# Side-chain swaps in a minibinder against a Bacillota HAD hydrolase

The starting design was a 93-residue helical minibinder modelled against a Bacillota HAD hydrolase (family IA, variant 3). Every structure and binding effect described here was computed, and none was measured.

Target sequence: MLELVVFDVDGLMLDTESVWKKAFDKAGDKYGIQNMGSTLFPKLIGKSGRDEKEVLDRYLSSDIQELVIQEWERIGYGMLEKEVPVKPGLIEILDFLDAHHIKKAVATTTRRELTEDRLKRVGVYDRFDYVLCGDEVINRKPDPEIYLSVLKKMNTDARNALVLEDSVVGVEAAYRAGIDCIQVPDIIAPTDVQKKQTVYTAKDLMEARDYIKENRV

Starting binder: EELIDVTPELQELGRARRAQLKKRVEKKGDEFRKKYRDEGGDLREYLQKIAAVMSPSELRRFRLYLYAQFENMKSPEERASRMAIADRVLDRR

Structure prediction before any mutation:
Amino acid sequence: MLELVVFDVDGLMLDTESVWKKAFDKAGDKYGIQNMGSTLFPKLIGKSGRDEKEVLDRYLSSDIQELVIQEWERIGYGMLEKEVPVKPGLIEILDFLDAHHIKKAVATTTRRELTEDRLKRVGVYDRFDYVLCGDEVINRKPDPEIYLSVLKKMNTDARNALVLEDSVVGVEAAYRAGIDCIQVPDIIAPTDVQKKQTVYTAKDLMEARDYIKENRV
Amino acid sequence: EELIDVTPELQELGRARRAQLKKRVEKKGDEFRKKYRDEGGDLREYLQKIAAVMSPSELRRFRLYLYAQFENMKSPEERASRMAIADRVLDRR
């Protein structure tokens, strides 16, 4: 019996990657560097810290990174302070899960301060029984730690849980945790690897809801 | 790996901006390091407090500063552990 659905945030519930992509284009345009959102940004998705630096070093000198990344962050944070866009179907799947008494948790690589602020501003923070954030785990996706930690806290067996993810690293984390996963792709299309690691690929959260209704309820 | 071509003027602007940011970050870092040396505490708590008073640009520079400091550590295991803590705590996106 399905008891728990675990949600990623960025690119799944919130359309934040589109904001960062647009901000990257705008930052590049300011300095005459074209098409950064279409060419470089996809290589950065799912990366941070040293991994992000390694990618950036391949394409931008450290001096240029200081200009572009500073402007990228200024624009992106400014846009997100003004509005936090949601992915289609979010409210509908949350309502469906509530109607069937299925618990809901969040597992995100984003730090707690931002996660709480953004989920509260879109009105869904209180809809979740548990929220686990990136600064609260040791190992990042694709390590299964974050999903295993949610199962432990929620006292839920992996076979009674379902993960909703958009990203390659998130799908792999769920797979390695032994939890069934529906992938809802955002910017990066799934490959044959993700299709083998998931039980379904949904175009949006409405389709994910419909799958759960027909196969898990 | 292909570096994107930029004008010399942009390269010089980037160099100047990077130098300015580096000085600000090192000053804040030194002030906080002295404070937490005197009071004691763990690395995670120290980094969380520093992150609260830095802009995103300063945090990005500060992470690079920390990585350089950690590279000089003798123990590969401790180096990796501290880098992981810094990555986890200082992620601003």

The binder's N-terminal loop and helix 1 lay along a largely hydrophobic target surface formed by Y31, I33, Y59, L60, I64 and L67. Helix 3 faced the target's R50, K53 and E66, while helices 2 and 4 reached toward its D135. The binder's C-terminal tail ended against target W20 and W72. Swaps always refer to the binder, and each variant was built on the running best, initially this design.

Variant 1. L13E+Y67R changed a helix 1 leucine that touched target L67 and a helix 3 tyrosine that rested against target R50. For this variant, the interface was predicted to bind worse, and the pair was dropped. E13 still reached target L67, but R67 made no lasting contact, and binder L64 and M83 lost their partners. An arginine facing the target's positive R50 may have been repelled, though neither swap was tested alone.

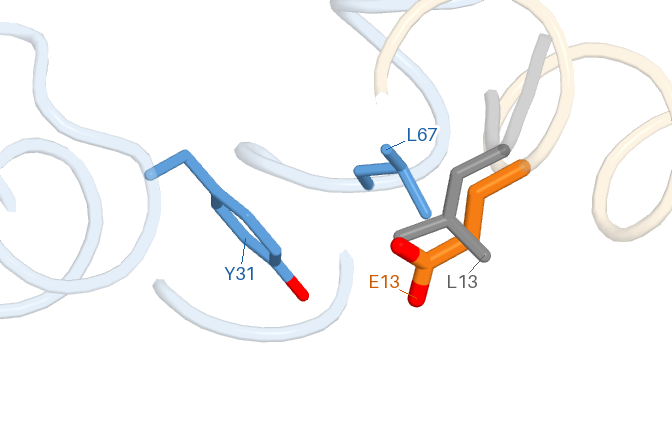
L13E near target Y31 and L67, with the old side chain gray, the new one orange and target residues blue. The close-ups each come from a single predicted structure, whose polar contacts are dashed; the discussion ignores those that don't recur across predictions.

Variant 2. E2D+I4T altered the N-terminal loop, where E2 and I4 formed backbone hydrogen bonds with target R58 and Y59, respectively, and I4 nestled among target I33, Y59 and L60. Once these swaps were introduced, the modelled interaction weakened, so they were set aside. Both backbone bonds disappeared, and T4 kept only target I33. The smaller, more polar threonine probably suited this hydrophobic patch less well, although E2D may share the blame.

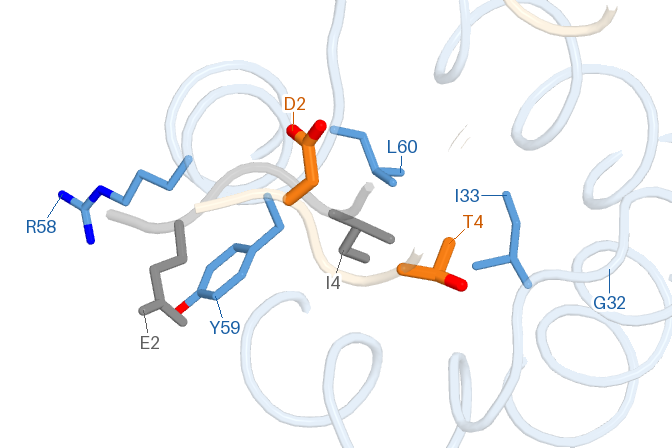
I4T and E2D beside target I33, R58, Y59 and L60.

Variant 3. R44F+D87R replaced a helix 2 arginine hydrogen-bonded to the backbone of target D135 and a helix 4 aspartate that grazed target G49 and R140. With this pair included, the binder was expected to underperform the running best, which stayed in place. F44, unable to donate a side-chain hydrogen bond, found no stable partner, and R87 sat against the like-charged target R140. Either change could explain the loss.

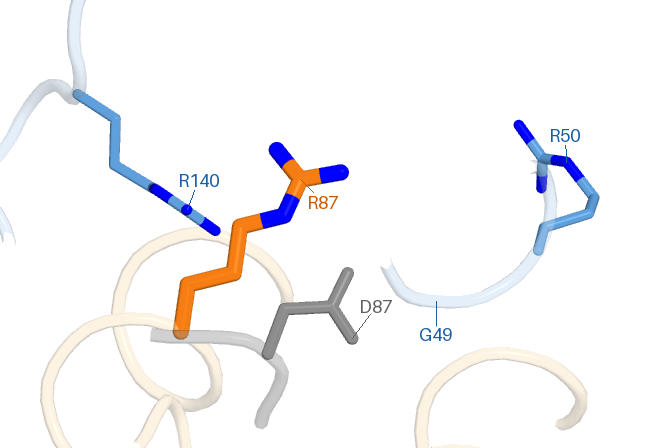
D87R with target G49, R50 and R140.

Variant 4. R17K+R92K exchanged two arginines for lysines. In helix 1, R17 had touched target L67 and hydrogen-bonded to target Q70; in the tail, R92 had leaned on target Y77 and bonded to it through the binder backbone. In simulations of the complex, this variant was predicted to bind about as favorably as the running best and was not adopted. K17 kept only the L67 contact and K92 only the backbone bond, suggesting that the lost interactions mattered little.

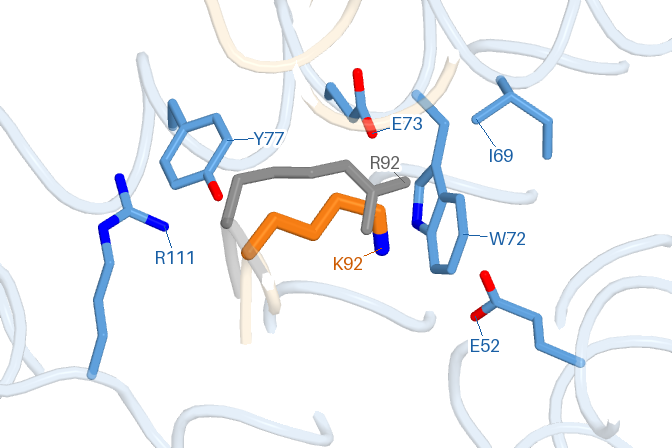
R92K near target E73, Y77 and R111.

Variant 5. M83F changed a helix 4 methionine lying against target R50. The interface was predicted to bind essentially no differently, and the running best was retained. F83 met the same arginine. An aromatic ring can lie well along an arginine side chain, but here it apparently offered no more than methionine had.

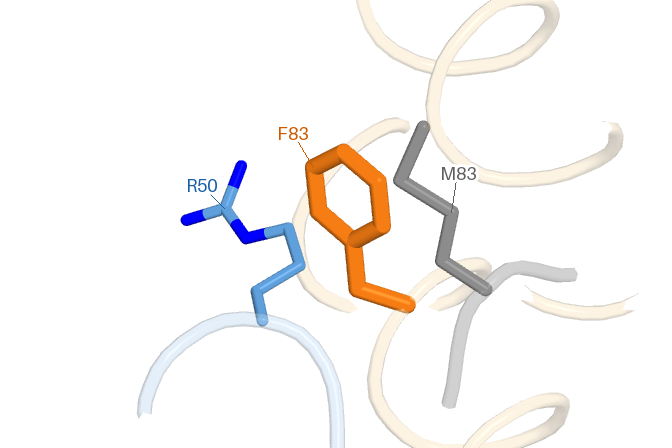
M83F next to target R50.

Variant 6. D91Y+R92Q altered the tail. D91 had a salt bridge with target R140 and a backbone hydrogen bond to target R111, while R92 engaged target Y77. After these swaps, the computed interaction persisted almost unaltered, and neither was kept. Y91 traded the aspartate's interactions for contact with target S48, and Q92 preserved the backbone bond to Y77. Gains and losses may have offset each other.

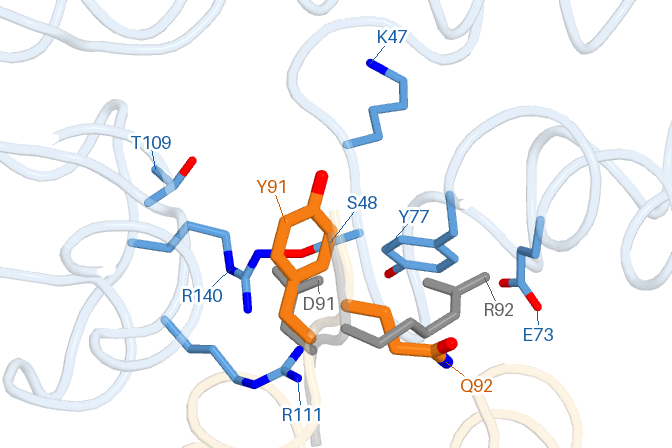
R92Q and D91Y among target S48, Y77, R111 and R140.

Variant 7. L3M+R92L changed both ends of the binder, where L3 touched target Y59 and L60 and R92 touched target Y77. Carrying this pair, the binder was predicted to track the running best closely and did not replace it. M3 kept leucine's partners and added target S61. L92 retained the bond to Y77, as lysine and glutamine had, which makes sense because a backbone bond needs no particular side chain.

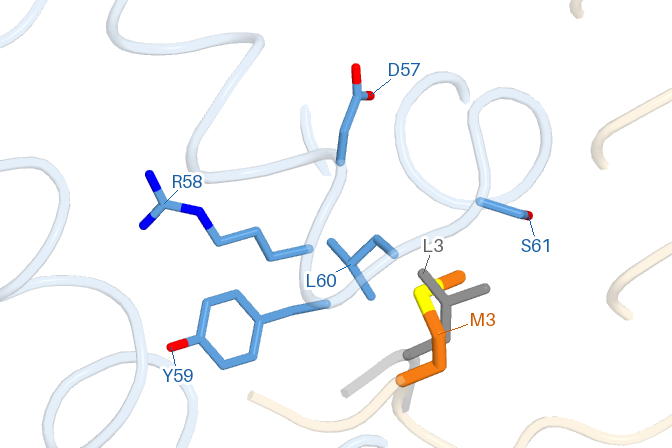
L3M beside target Y59, L60 and S61.

Variant 8. L3G removed the side chain that rested on target Y59 and L60. In simulations, the variant was predicted to bind less favorably than the running best and was discarded. G3 only brushed target R58 and Y59. Lost hydrophobic contact may have contributed, but glycine also frees the backbone, and a floppier loop could be harder to hold against the target.

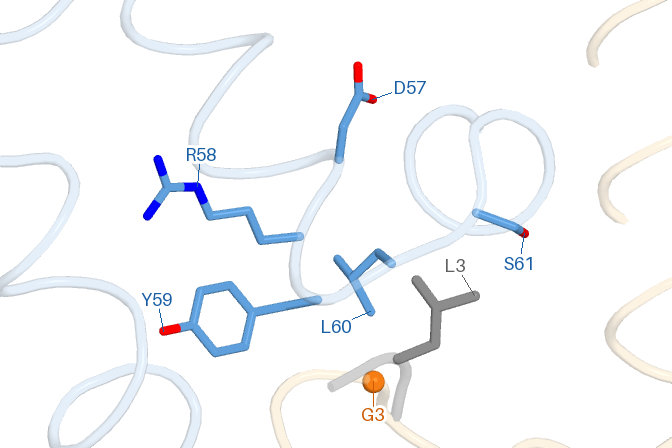
L3G along target R58, Y59 and L60.

Variant 9. M83F+R88S changed two helix 4 residues. M83 touched target R50, while R88 lay across target D135 and I138 and hydrogen-bonded to the I138 backbone. The interface was predicted to bind better, and this became the running best. F83 stayed against R50, S88 bonded to the backbone of target G134, and binder R44 gained a bond to the backbone of target V137. Since M83F alone had been neutral, R88S probably drove the gain, perhaps because a small polar residue fitted closer to the target's main chain.

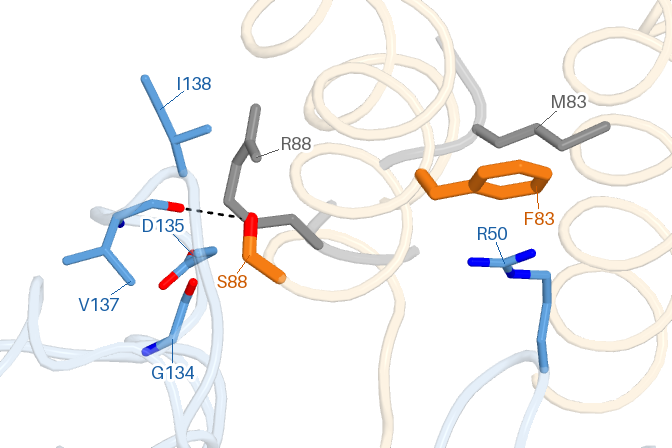
R88S and M83F with target R50, G134, D135, V137 and I138.

Variant 10. S88E replaced the new serine, which was bonded to the backbone of target G134. With glutamate introduced, the modelled interaction weakened, so serine stayed. E88 lay against target D135 without that bond, and binder R44 lost its bonds to the backbone of target D135 and V137. A longer, negative side chain beside an aspartate plausibly disturbed this polar network.

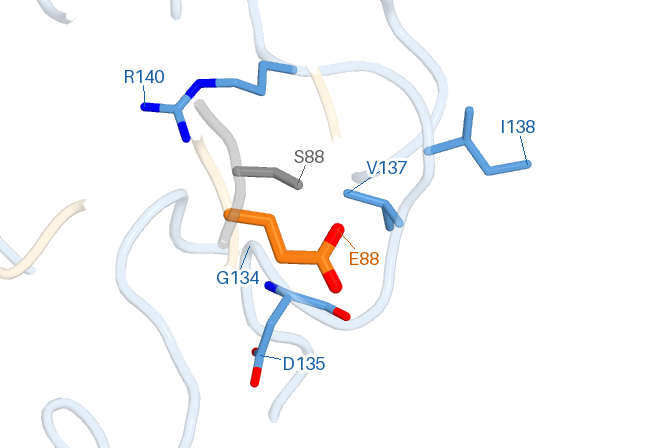
S88E near target G134, D135 and V137.

Variant 11. R18Y+D91Y replaced two charged residues. R18, in helix 1, touched target S62, D63 and E66 and formed a salt bridge with D63; D91 now had a hydrogen bond to target S48 and a salt bridge with target R140. With both tyrosines, the binder was expected to outbind the running best, and it took over that role. Y18 covered the same residues as arginine, while Y91 spread over target S48, G49 and E52 and hydrogen-bonded to E52. Broad ring contacts may have outweighed the lost salt bridges. D91Y had been neutral alongside R92Q on an earlier background, so neither swap can be credited alone.

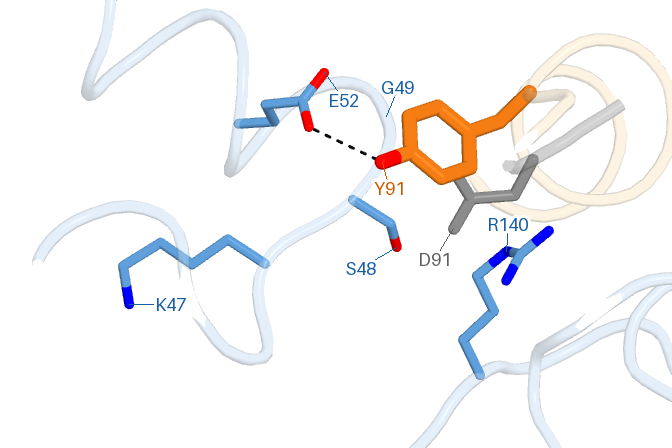
D91Y among target S48, G49, E52 and R140.

Variant 12. D87N+S88W returned to helix 4. In the running best, D87 touched target G49 and bonded to the backbone of target R50, while S88 touched target I138 and bonded to the backbone of target V137. In the modelled complex, binding was less favorable, and the pair was rejected. N87 merely skimmed target R140, W88 rested on target G134 and D135, and binder Y91 lost hold of target E52. Tryptophan may have been too bulky, though removing a negative charge near target arginines could also have hurt.

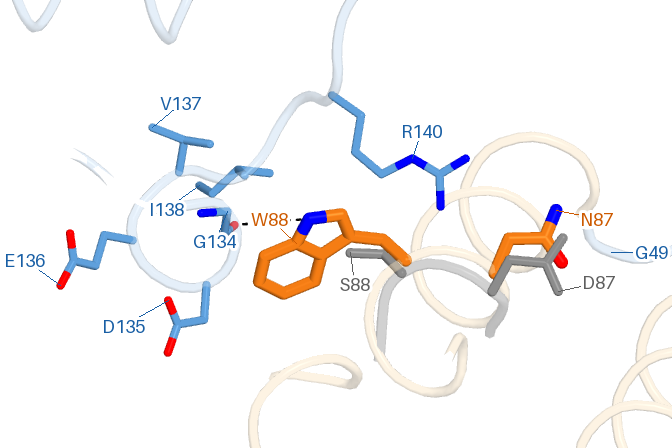
S88W and D87N with target G49, G134, D135 and R140.

Variant 13. L10Y changed a helix 1 leucine seated among target Y31, I64 and L67. The interface was predicted to bind far worse, so leucine remained. Y10 kept Y31 and hydrogen-bonded to the backbone of target K30, but left I64 and L67, and polar contacts along binder helices 1 and 3 rearranged. The ring was probably too large for the site, a cost the new bond could not repay.

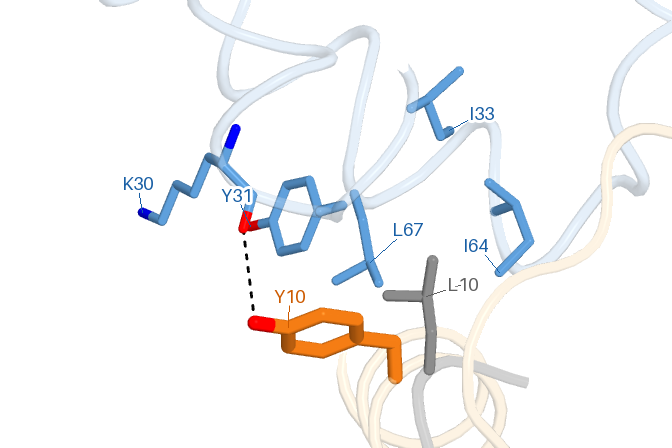
L10Y amid target K30, Y31, I64 and L67.

Variant 14. G14A added a methyl group in helix 1, where glycine had scarcely reached target D63 and L67. Once it was introduced, the computed interaction strengthened, making this the running best. A14 fitted against target D63, I64 and L67. The methyl likely filled a small gap, and alanine also favors a helix more than glycine does.

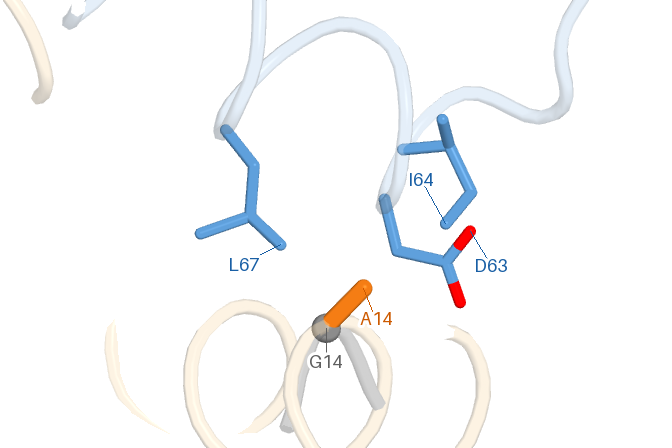
G14A facing target D63, I64 and L67.

Variant 15. I4L+A84T changed the loop isoleucine touching target I33, Y59 and L60 and a helix 4 alanine touching target I138. With these swaps, the binder was predicted to fall short of the running best, and they were dropped. L4 kept Y59, L60 and the backbone bond to Y59 but missed I33. T84 lost I138, and binder R44 lost its bond to target D135. Altered branching may have spoiled the fit at either site.

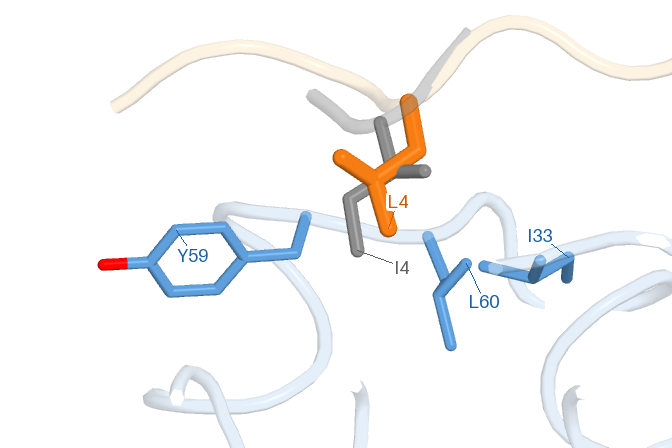
I4L with target I33, Y59 and L60.

Variant 16. L3D+L10I replaced L3, against target Y59 and L60, and L10, now against target Y31 and I64. In simulations, this variant was expected to bind about as favorably as the running best, which was kept. D3 had no persistent contact, I10 touched only Y31, and binder I4 lost its backbone bond to target Y59. The contacts do not explain this tolerance, but it suggests that glycine's flexibility and tyrosine's bulk had mattered more than lost contacts at these positions.

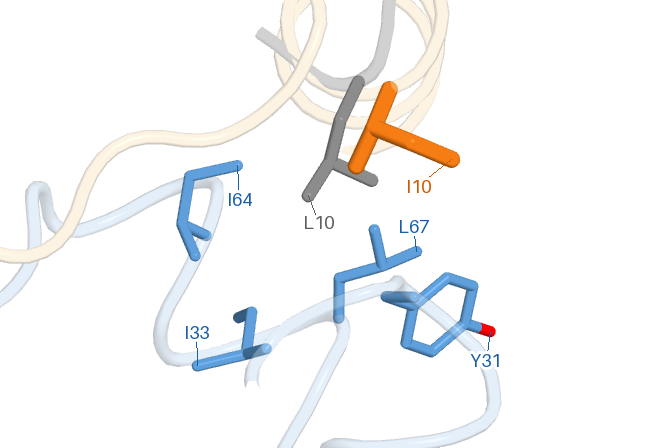
L10I near target Y31, I64 and L67.

The best design overall was variant 14, carrying G14A+R18Y+M83F+R88S+D91Y. It was predicted to bind far better than the starting design, and its interface was modelled with confidence.

Final binder: EELIDVTPELQELARARYAQLKKRVEKKGDEFRKKYRDEGGDLREYLQKIAAVMSPSELRRFRLYLYAQFENMKSPEERASRFAIADSVLYRR

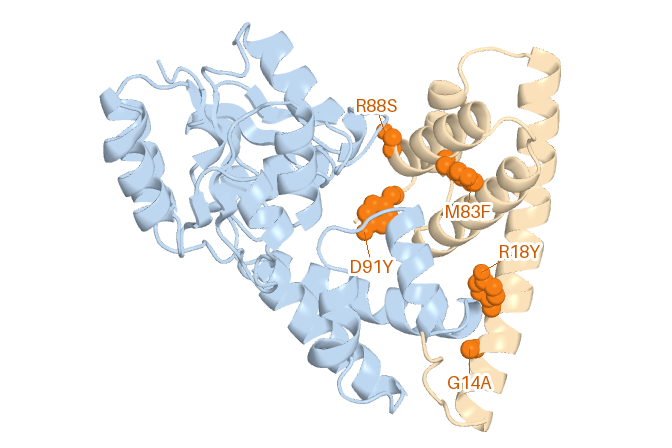
The final complex, with the target pale blue, the binder pale orange and side chains that differ from the start as orange spheres.

Against the target's hydrophobic surface, the predictions favored well-fitted aliphatic residues: isoleucine at binder position 4, leucine or perhaps isoleucine at 10, and alanine at 14. Near target residues 134–138, they favored a small polar serine at binder position 88, with R44 bonding to the target backbone and A84 against target I138. Tyrosines at binder positions 18 and 91 were favored together, and the best design kept binder Y67, F83 and D87 around target R50. Binder positions 3 and 92 accepted varied side chains.

The predictions argued against glycine at binder position 3, tyrosine at 10 and glutamate at 88. On the less certain evidence of paired swaps, they also disfavored threonine or leucine at 4, tryptophan at 88, and arginine at 67 or 87, where it would face the target's own arginines.